The target is a bacterial VapC family toxin from a type II toxin-antitoxin system.

Target sequence: MSLTFDTGALIGLERRRHAIRKVFVTAIENDVPIVVPTVVIAEWWRRGAHEKERAAILRSVRVEALGVHTARLAGIAVGLVPGAGTIDAIVMASAALRGDTVYTSDLDDLARLRDRVPEFAAVQVLPA

Starting binder: MLKVEVLRAYIRRFRRNRRYRRELEELERRAEELKERVRREGEEENREEFEEILEALERLLRKAGASRSEIAFLVAIIRA

Predicted complex (target, then binder):
């Protein structure tokens, strides 16, 4: 079992929102991997005062580089779902390939992908 | 605070497993009814049923071969 965090989940963790912080700490305590795709890091990481805290979070997660299999599945998803974001599709494709639960601040966008892309139907999405 | 929605989400996740599907569907129905009772009556009078559903889920996951780490995480998150 592993979890996937998207950008909204990482921002919520940064802002110390209680629910996602509890998930984060509990996963670490129980040796449940938290996976973050590299494209999420590209969306999340900015130069500035928060870099030390972001670096600490980054050390606690498993970073997943975008592979061709995940990229192709994300591309299929974007083609099937008008208006879907490419990063959202990559997050869902990454999670689908591992059977992860996805924590997100935007359930509607990810649920739309889940409901319309057959390969994503089994992906559980929960609010961050 | 009873995390009935988190409990329901994890029951639904494991219901897709063909093994124990009927038992998980029963737990899903109980959790749905619990959601409505908590909304109407509050959490205190419904805490025992919440714990019973969670314990039944834990037993089914052990029988289905879920790891100790997986079960410990789920129980901790659902109990908060």
């Amino acid at each position: 079992m592993s979890l996937t965090f998207d950008t909204g989940a990482l921002i919520g963790l940064e802002r110390r929102r209680h629910a996602i912080r509890k998930v984060f700490v509990t996963a670490i305590e129980n040796d449940v991997p938290i996976v973050v795709p590299t494209v999420v890091i590209a969306e999340w990481w900015r130069r500035g005062a928060h870099e030390k805290e972001r670096a600490a979070i980054l050390r606690s997660v498993r970073v997943e580089a975008l592979g061709v299999h995940t990229a192709r599945l994300a591309g299929i998803a974007v083609g099937l779902v008008p208006g879907a974001g490419t990063i959202d599709a990559i997050v869902m494709a990454s999670a689908a390939l591992r059977g992860d639960t996805v924590y997100t601040s935007d359930l509607d966008d990810l649920a739309r992908l889940r409901d319309r892309v057959p390969e994503f139907a089994a992906v559980q999405v929960l609010p961050a | 605070m009873l995390k009935v929605e988190v409990l329901r989400a994890y029951i639904r996740r494991f219901r897709r497993n063909r093994r124990y599907r009927r038992e998980l569907e029963e737990l899903e129905r109980r959790a749905e009814e619990l959601k409505e009772r908590v909304r109407r009556e509050g959490e205190e009078e419904n805490r025992e049923e919440f714990e019973e559903i969670l314990e039944a889920l834990e037993r089914l996951l052990r029988k289905a071969g879920a790891s100790r780490s997986e079960i410990a995480f789920l129980v901790a998150i659902i109990r908060a």

Every structure and every effect on binding described here is a computed estimate, and none has been measured.

Q: In the binder's fourth helix, I77 rests against target K22, V23 and T26. Would the I77G mutant outcompete its parent, the starting design?

A: No, it would plausibly lose, and it cannot be placed on the target with confidence. Glycine removes the side chain and tends to destabilize helices, either of which could explain the result. The parent stays.

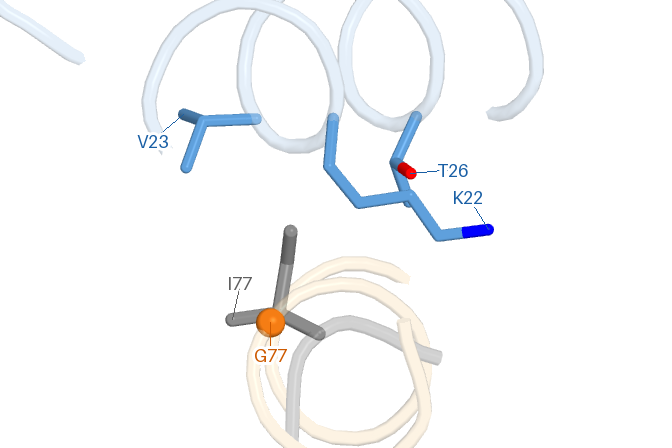
I77G laid onto the parent's pose near target K22, V23 and T26, with the old side chain gray, the new residue orange and the target's residues blue. Throughout, dashed lines are the polar contacts of just the one model drawn; the description keeps to bonds found in a majority of the models.

Q: Binder Y10, in the first helix, hydrogen-bonds to target Y103 and lies against L126, while I77 meets target K22, V23 and T26. With Y10Q and I77W together, does the binder hold on any differently?

A: Yes, it is predicted to lose hold, and its placement is uncertain. Glutamine gives up an aromatic surface and tryptophan may crowd its site, but their effects cannot be separated. Neither is kept.

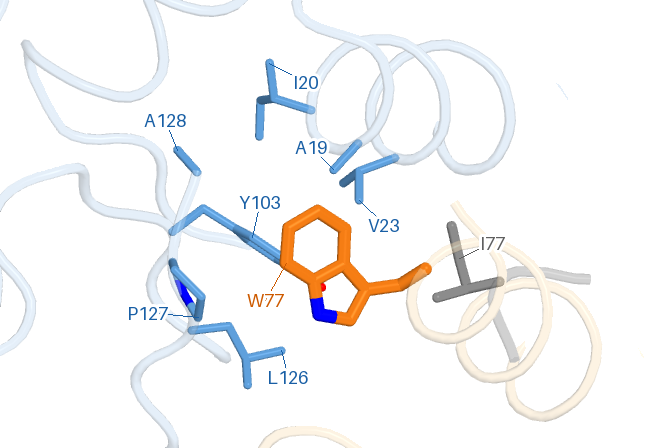
I77W with nearby target residues, including V23, Y103 and L126.

Q: Binder A9, in the first helix, only grazes target Q124 and L126, and I77 still lies against target K22, V23 and T26. Would ordering A9S with I77T give me a better binder?

A: Yes, a far better one is predicted. S9 hydrogen-bonds to target Q124, as binder R13 now does too. T77 sits at a different spot, against target Y103 and L126, and hydrogen-bonds to Y103. Binder V6 reaches target P127, although binder R12 comes near the like-charged target R114. The small hydroxyl-bearing side chains seem to suit these partly polar surroundings, but this mutant cannot divide the credit between them. It becomes the parent.

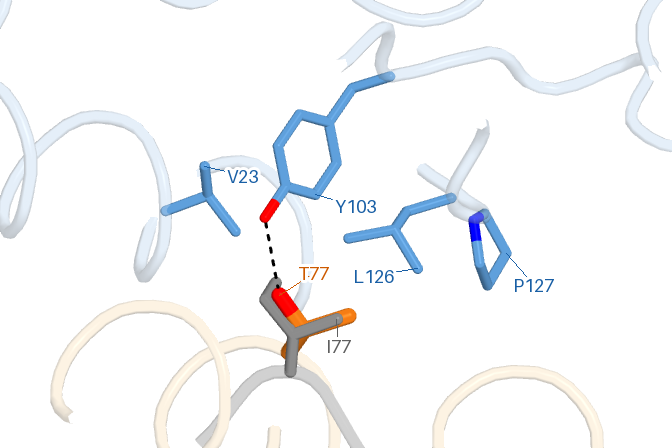
I77T, with the old binder laid onto the new pose, near target V23, Y103, L126 and P127.

Q: Binder R13, in the first helix, leans on target Q124 and hydrogen-bonds to it. What does R13L do to the interaction?

A: It loosens the predicted interaction greatly, leaving no dependable placement. Leucine has neither arginine's reach nor its hydrogen-bonding groups, which this polar site probably needs. R13 stays.

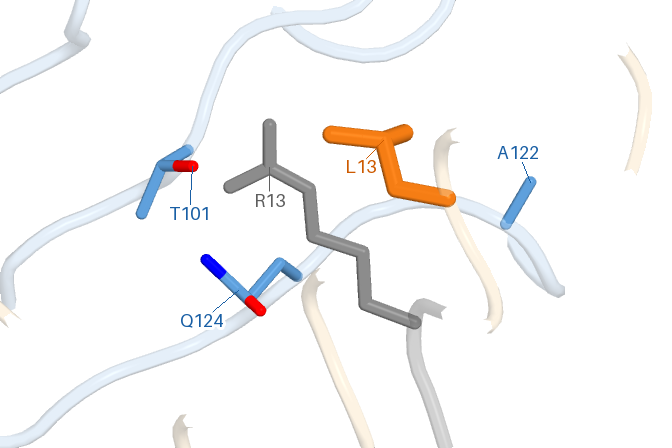
R13L beside target T101, A122 and Q124.

Q: In the current parent, Y10 lies against target Q124 and L126. Should I expect Y10W to boost binding?

A: Yes, a boost is predicted. W10 keeps those contacts and also reaches target M1, so the larger ring probably covers more nonpolar surface. Binder T77 trades its hydrogen bond to target Y103 for contact with V23 and T26. Binder A76 eases away from target K22, and binder R12 leaves target R114, perhaps relieving repulsion. Y10W is carried forward.

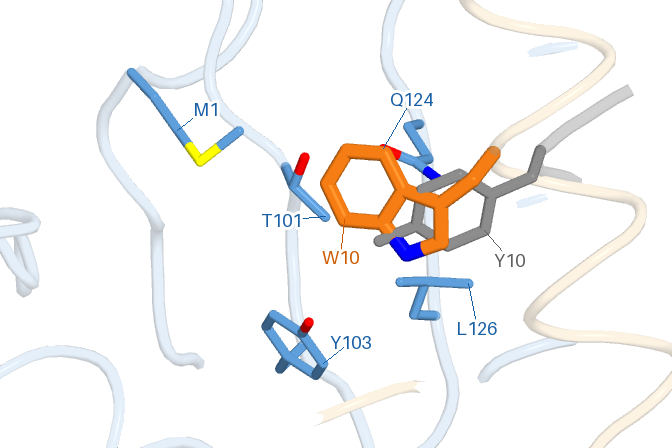
Y10W among target M1, T101, Y103, Q124 and L126.

Q: Binder F14, in the first helix, has no lasting contact with the target. Would F14Y outcompete the parent?

A: No, it would plausibly lose. Y14 makes no lasting contact either, yet binder W10 loses target M1, and binder T77 leaves target V23 and T26 to bond with Y103 again. Binder A80 meets target A19, and binder R12 returns toward target R114. The added hydroxyl may act indirectly by disturbing the binder's own packing. F14 stays.

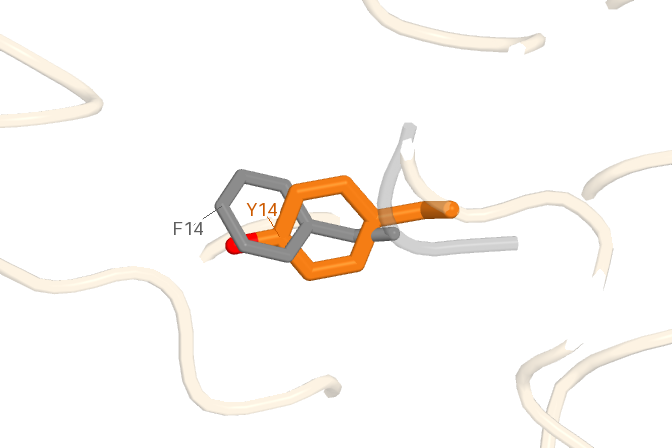
F14Y, with no target residue close enough to be drawn.

Q: Binder A76, in the fourth helix, lightly brushes target K22 and T26. If we swap in A76G, does the binder hold on any differently?

A: Not really; the predicted hold is about the same. G76 brushes only K22, and binder R16 gains a hydrogen bond to the backbone of target A121. The methyl group apparently contributes little. The parent is unchanged.

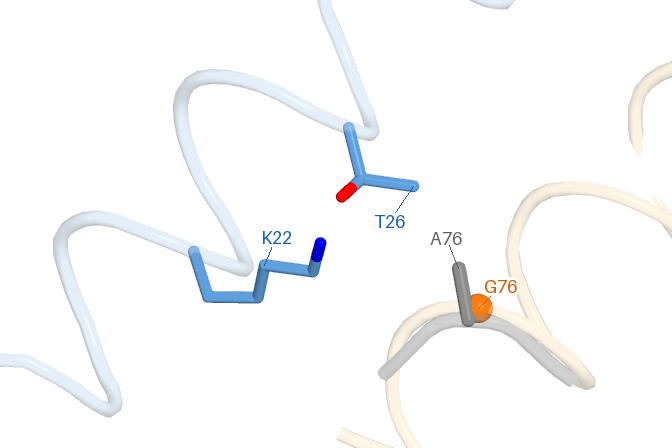
A76G next to target K22 and T26.

Q: Binder E70, in the fourth helix, sits against target M1. Would ordering E70F give me a better binder?

A: No, an equivalent one is predicted. F70 also contacts M1, while binder F73 gives up M1 and gains target N30. Binder S69 forms a hydrogen bond to that asparagine's backbone. A ring suits methionine, but here it may simply take over a contact from F73. E70 stays.

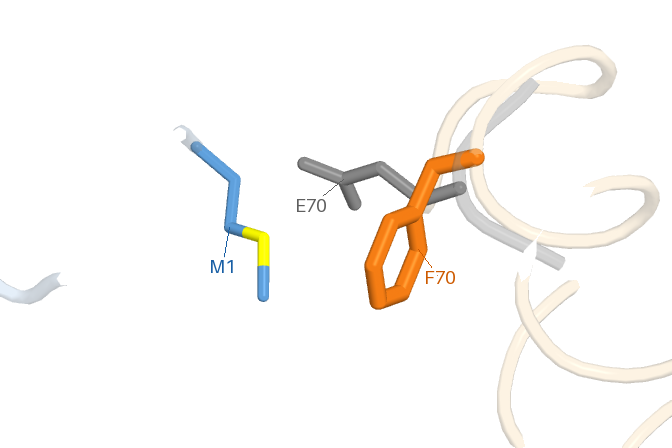
E70F beside target M1.

Q: Binder L24, in the second helix, makes no regular contact with the target. What does L24F do to the interaction?

A: It is predicted to loosen it. F24 also stays off the target, but binder W10, R13 and T77 lose their packing against target M1, Q124 and V23, respectively. As with F14Y, binder T77 bonds to target Y103, binder A80 meets target A19, and binder R12 nears target R114. The bulkier ring may shift the binder's helices. L24 stays.

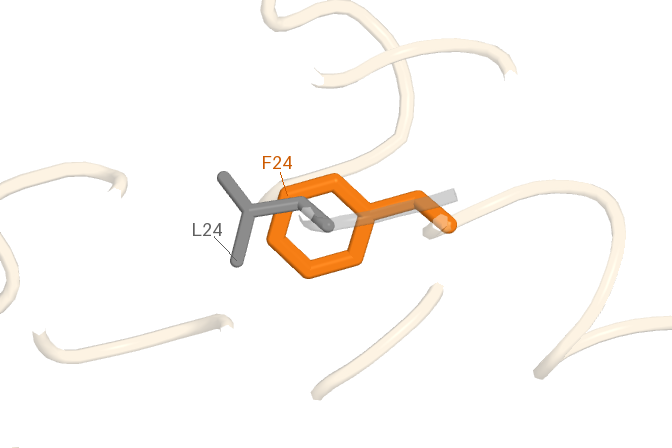
L24F, with no target residue near enough to show.

Q: Binder L74, in the fourth helix, has no consistent target contact in this parent. Should I expect L74V to boost binding?

A: Yes, the prediction is a boost. V74 just grazes target M1, and binder S69 gains a hydrogen bond to the backbone of target N30. That bond also appeared with E70F, without benefit, so the contacts do not explain the gain well. A smaller side chain may let the helix settle better. L74V joins the parent.

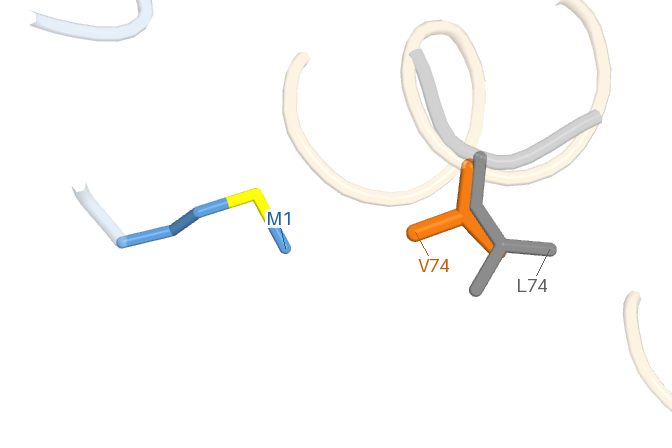
L74V near target M1.

Q: In the new parent, A76 still brushes target K22 and T26. Would A76G outcompete this parent?

A: Plausibly not; they look evenly matched. G76 again keeps just a faint contact with K22, which supports the idea that this methyl group is dispensable. A76 stays.

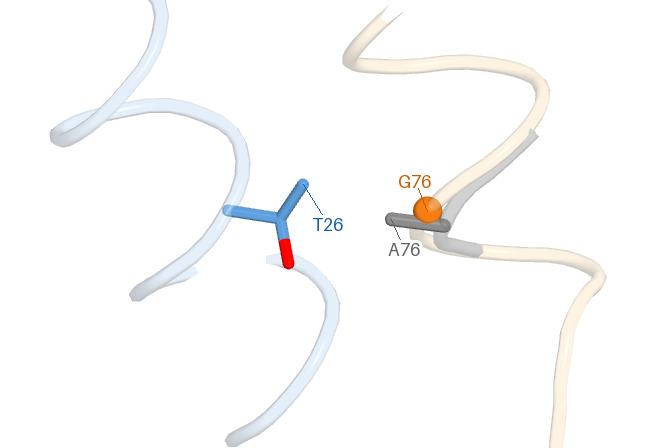
A76G near target T26.

Q: Binder S9 hydrogen-bonds to target Q124. If we restore the original alanine with S9A, does the binder hold on any differently?

A: Yes, it is predicted to lose hold. A9 merely skims target Q124 and L126, and binder R13 loses its own hydrogen bond to Q124. This mutant isolates the serine, whose hydroxyl appears both to bind the glutamine and to help align it with R13. S9 stays.

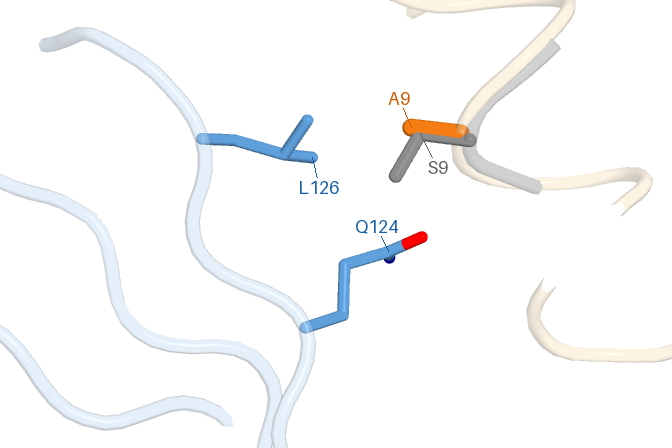
S9A beside target Q124 and L126.

Q: In the binder's fourth helix, S69 rests on target N30 and hydrogen-bonds to its backbone, while A72 touches N30 lightly. Would ordering S69G with A72G give me a better binder?

A: No, the prediction is an equivalent binder. G69 skims target N30 and V32, G72 skims T26 and N30, and binder F73 gains contact with target Y103. The lost hydrogen bond may be worth little, or may be offset by the new contact. Neither mutation is kept.

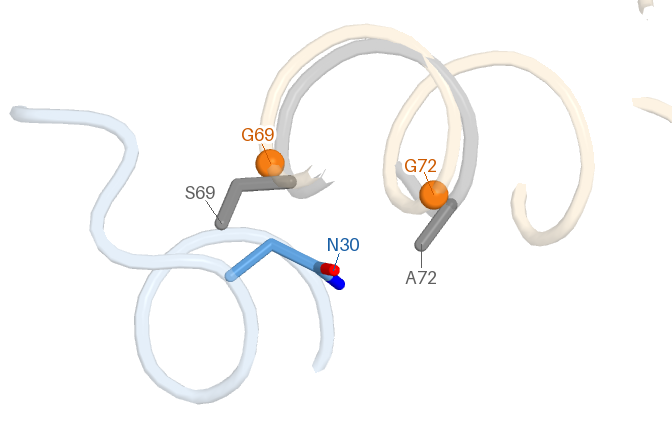
S69G and A72G near target N30.

Q: Binder E25, in the second helix, has no lasting target contact. What does E25L do to the interaction?

A: Nothing notable; the predicted interaction holds. L25 stays clear of the target too, so exchanging a charge for a nonpolar group here probably leaves the interface alone. E25 stays.

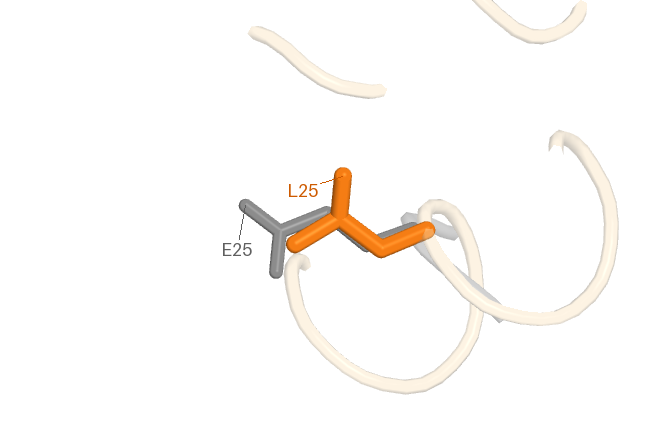
E25L, with no target residue in drawing range.

Q: Binder S69 still lies against target N30 and bonds to its backbone. Should I expect S69G alone to boost binding?

A: No, expect essentially no change. G69 lightly touches target N30 and V32, and binder F73 again reaches target Y103. The hydrogen bond thus seems expendable even without A72G. The parent is retained.

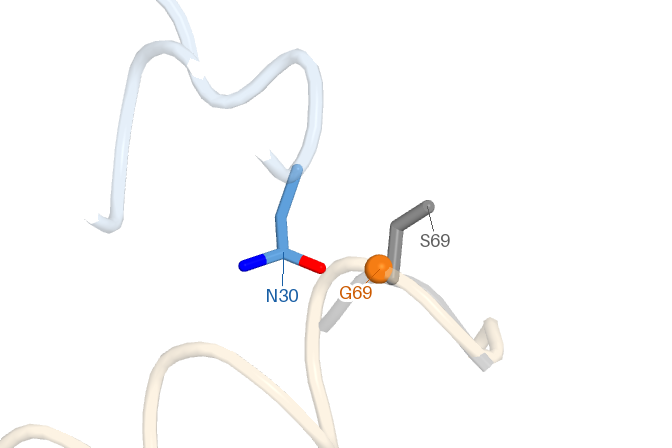
S69G next to target N30.

Q: In the binder's first helix, V6 rests against target L126 and S9 hydrogen-bonds to target Q124. Would a mutant with V6M and S9K outcompete the parent?

A: No, it would plausibly lose by a wide margin, and no reliable placement emerges. Both new side chains are longer and may crowd the target strand around L126, and lysine may be unable to reproduce serine's short-range bond. The blame cannot be assigned to either alone, and neither is kept.

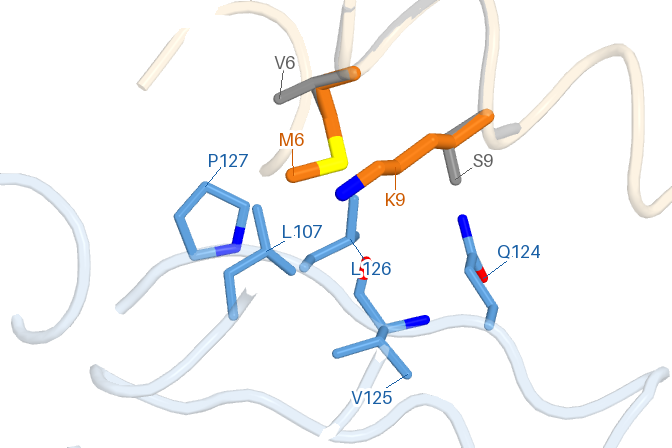
V6M and S9K laid onto the parent's pose near target L107, Q124, V125, L126 and P127.

The best design carries A9S, Y10W, L74V and I77T. It is predicted to bind far better than the starting design, with a confidently modelled interface.

Final binder: MLKVEVLRSWIRRFRRNRRYRRELEELERRAEELKERVRREGEEENREEFEEILEALERLLRKAGASRSEIAFVVATIRA

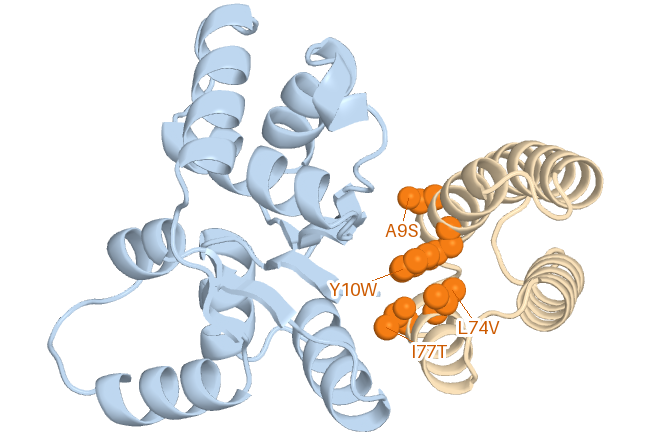
The final complex, with the target pale blue, the binder pale orange and the side chains that differ from the start as orange spheres.

The predictions favor a binder that grips this target with its first and fourth helices. On the first, they favor a small hydroxyl-bearing residue at position 9 and arginine at 13, both hydrogen-bonded to target Q124. In the final model, R13 also bonds to target T101 and the backbone of G99, and binder R16 to the backbone of target A122. Position 10 does best with a large aromatic ring spanning target M1, Q124 and L126, with binder V6 alongside on L126.

On the fourth helix, F73 covers a largely nonpolar patch of target M1, L3, V23, T26, A27 and V32, though it was never mutated. The favored design has a compact valine at 74 and a threonine at 77 against target V23 and T26, the latter never tested alone. Binder positions 25, 69, 70, 72 and 76 tolerate the substitutions tried.

The predictions argue against removing the hydrogen-bonding groups at 9 or 13, placing glycine at 77, and combining Y10Q with I77W or V6M with S9K. They also disfavor enlarging binder F14 or L24, which seem to shape the interface without touching the target.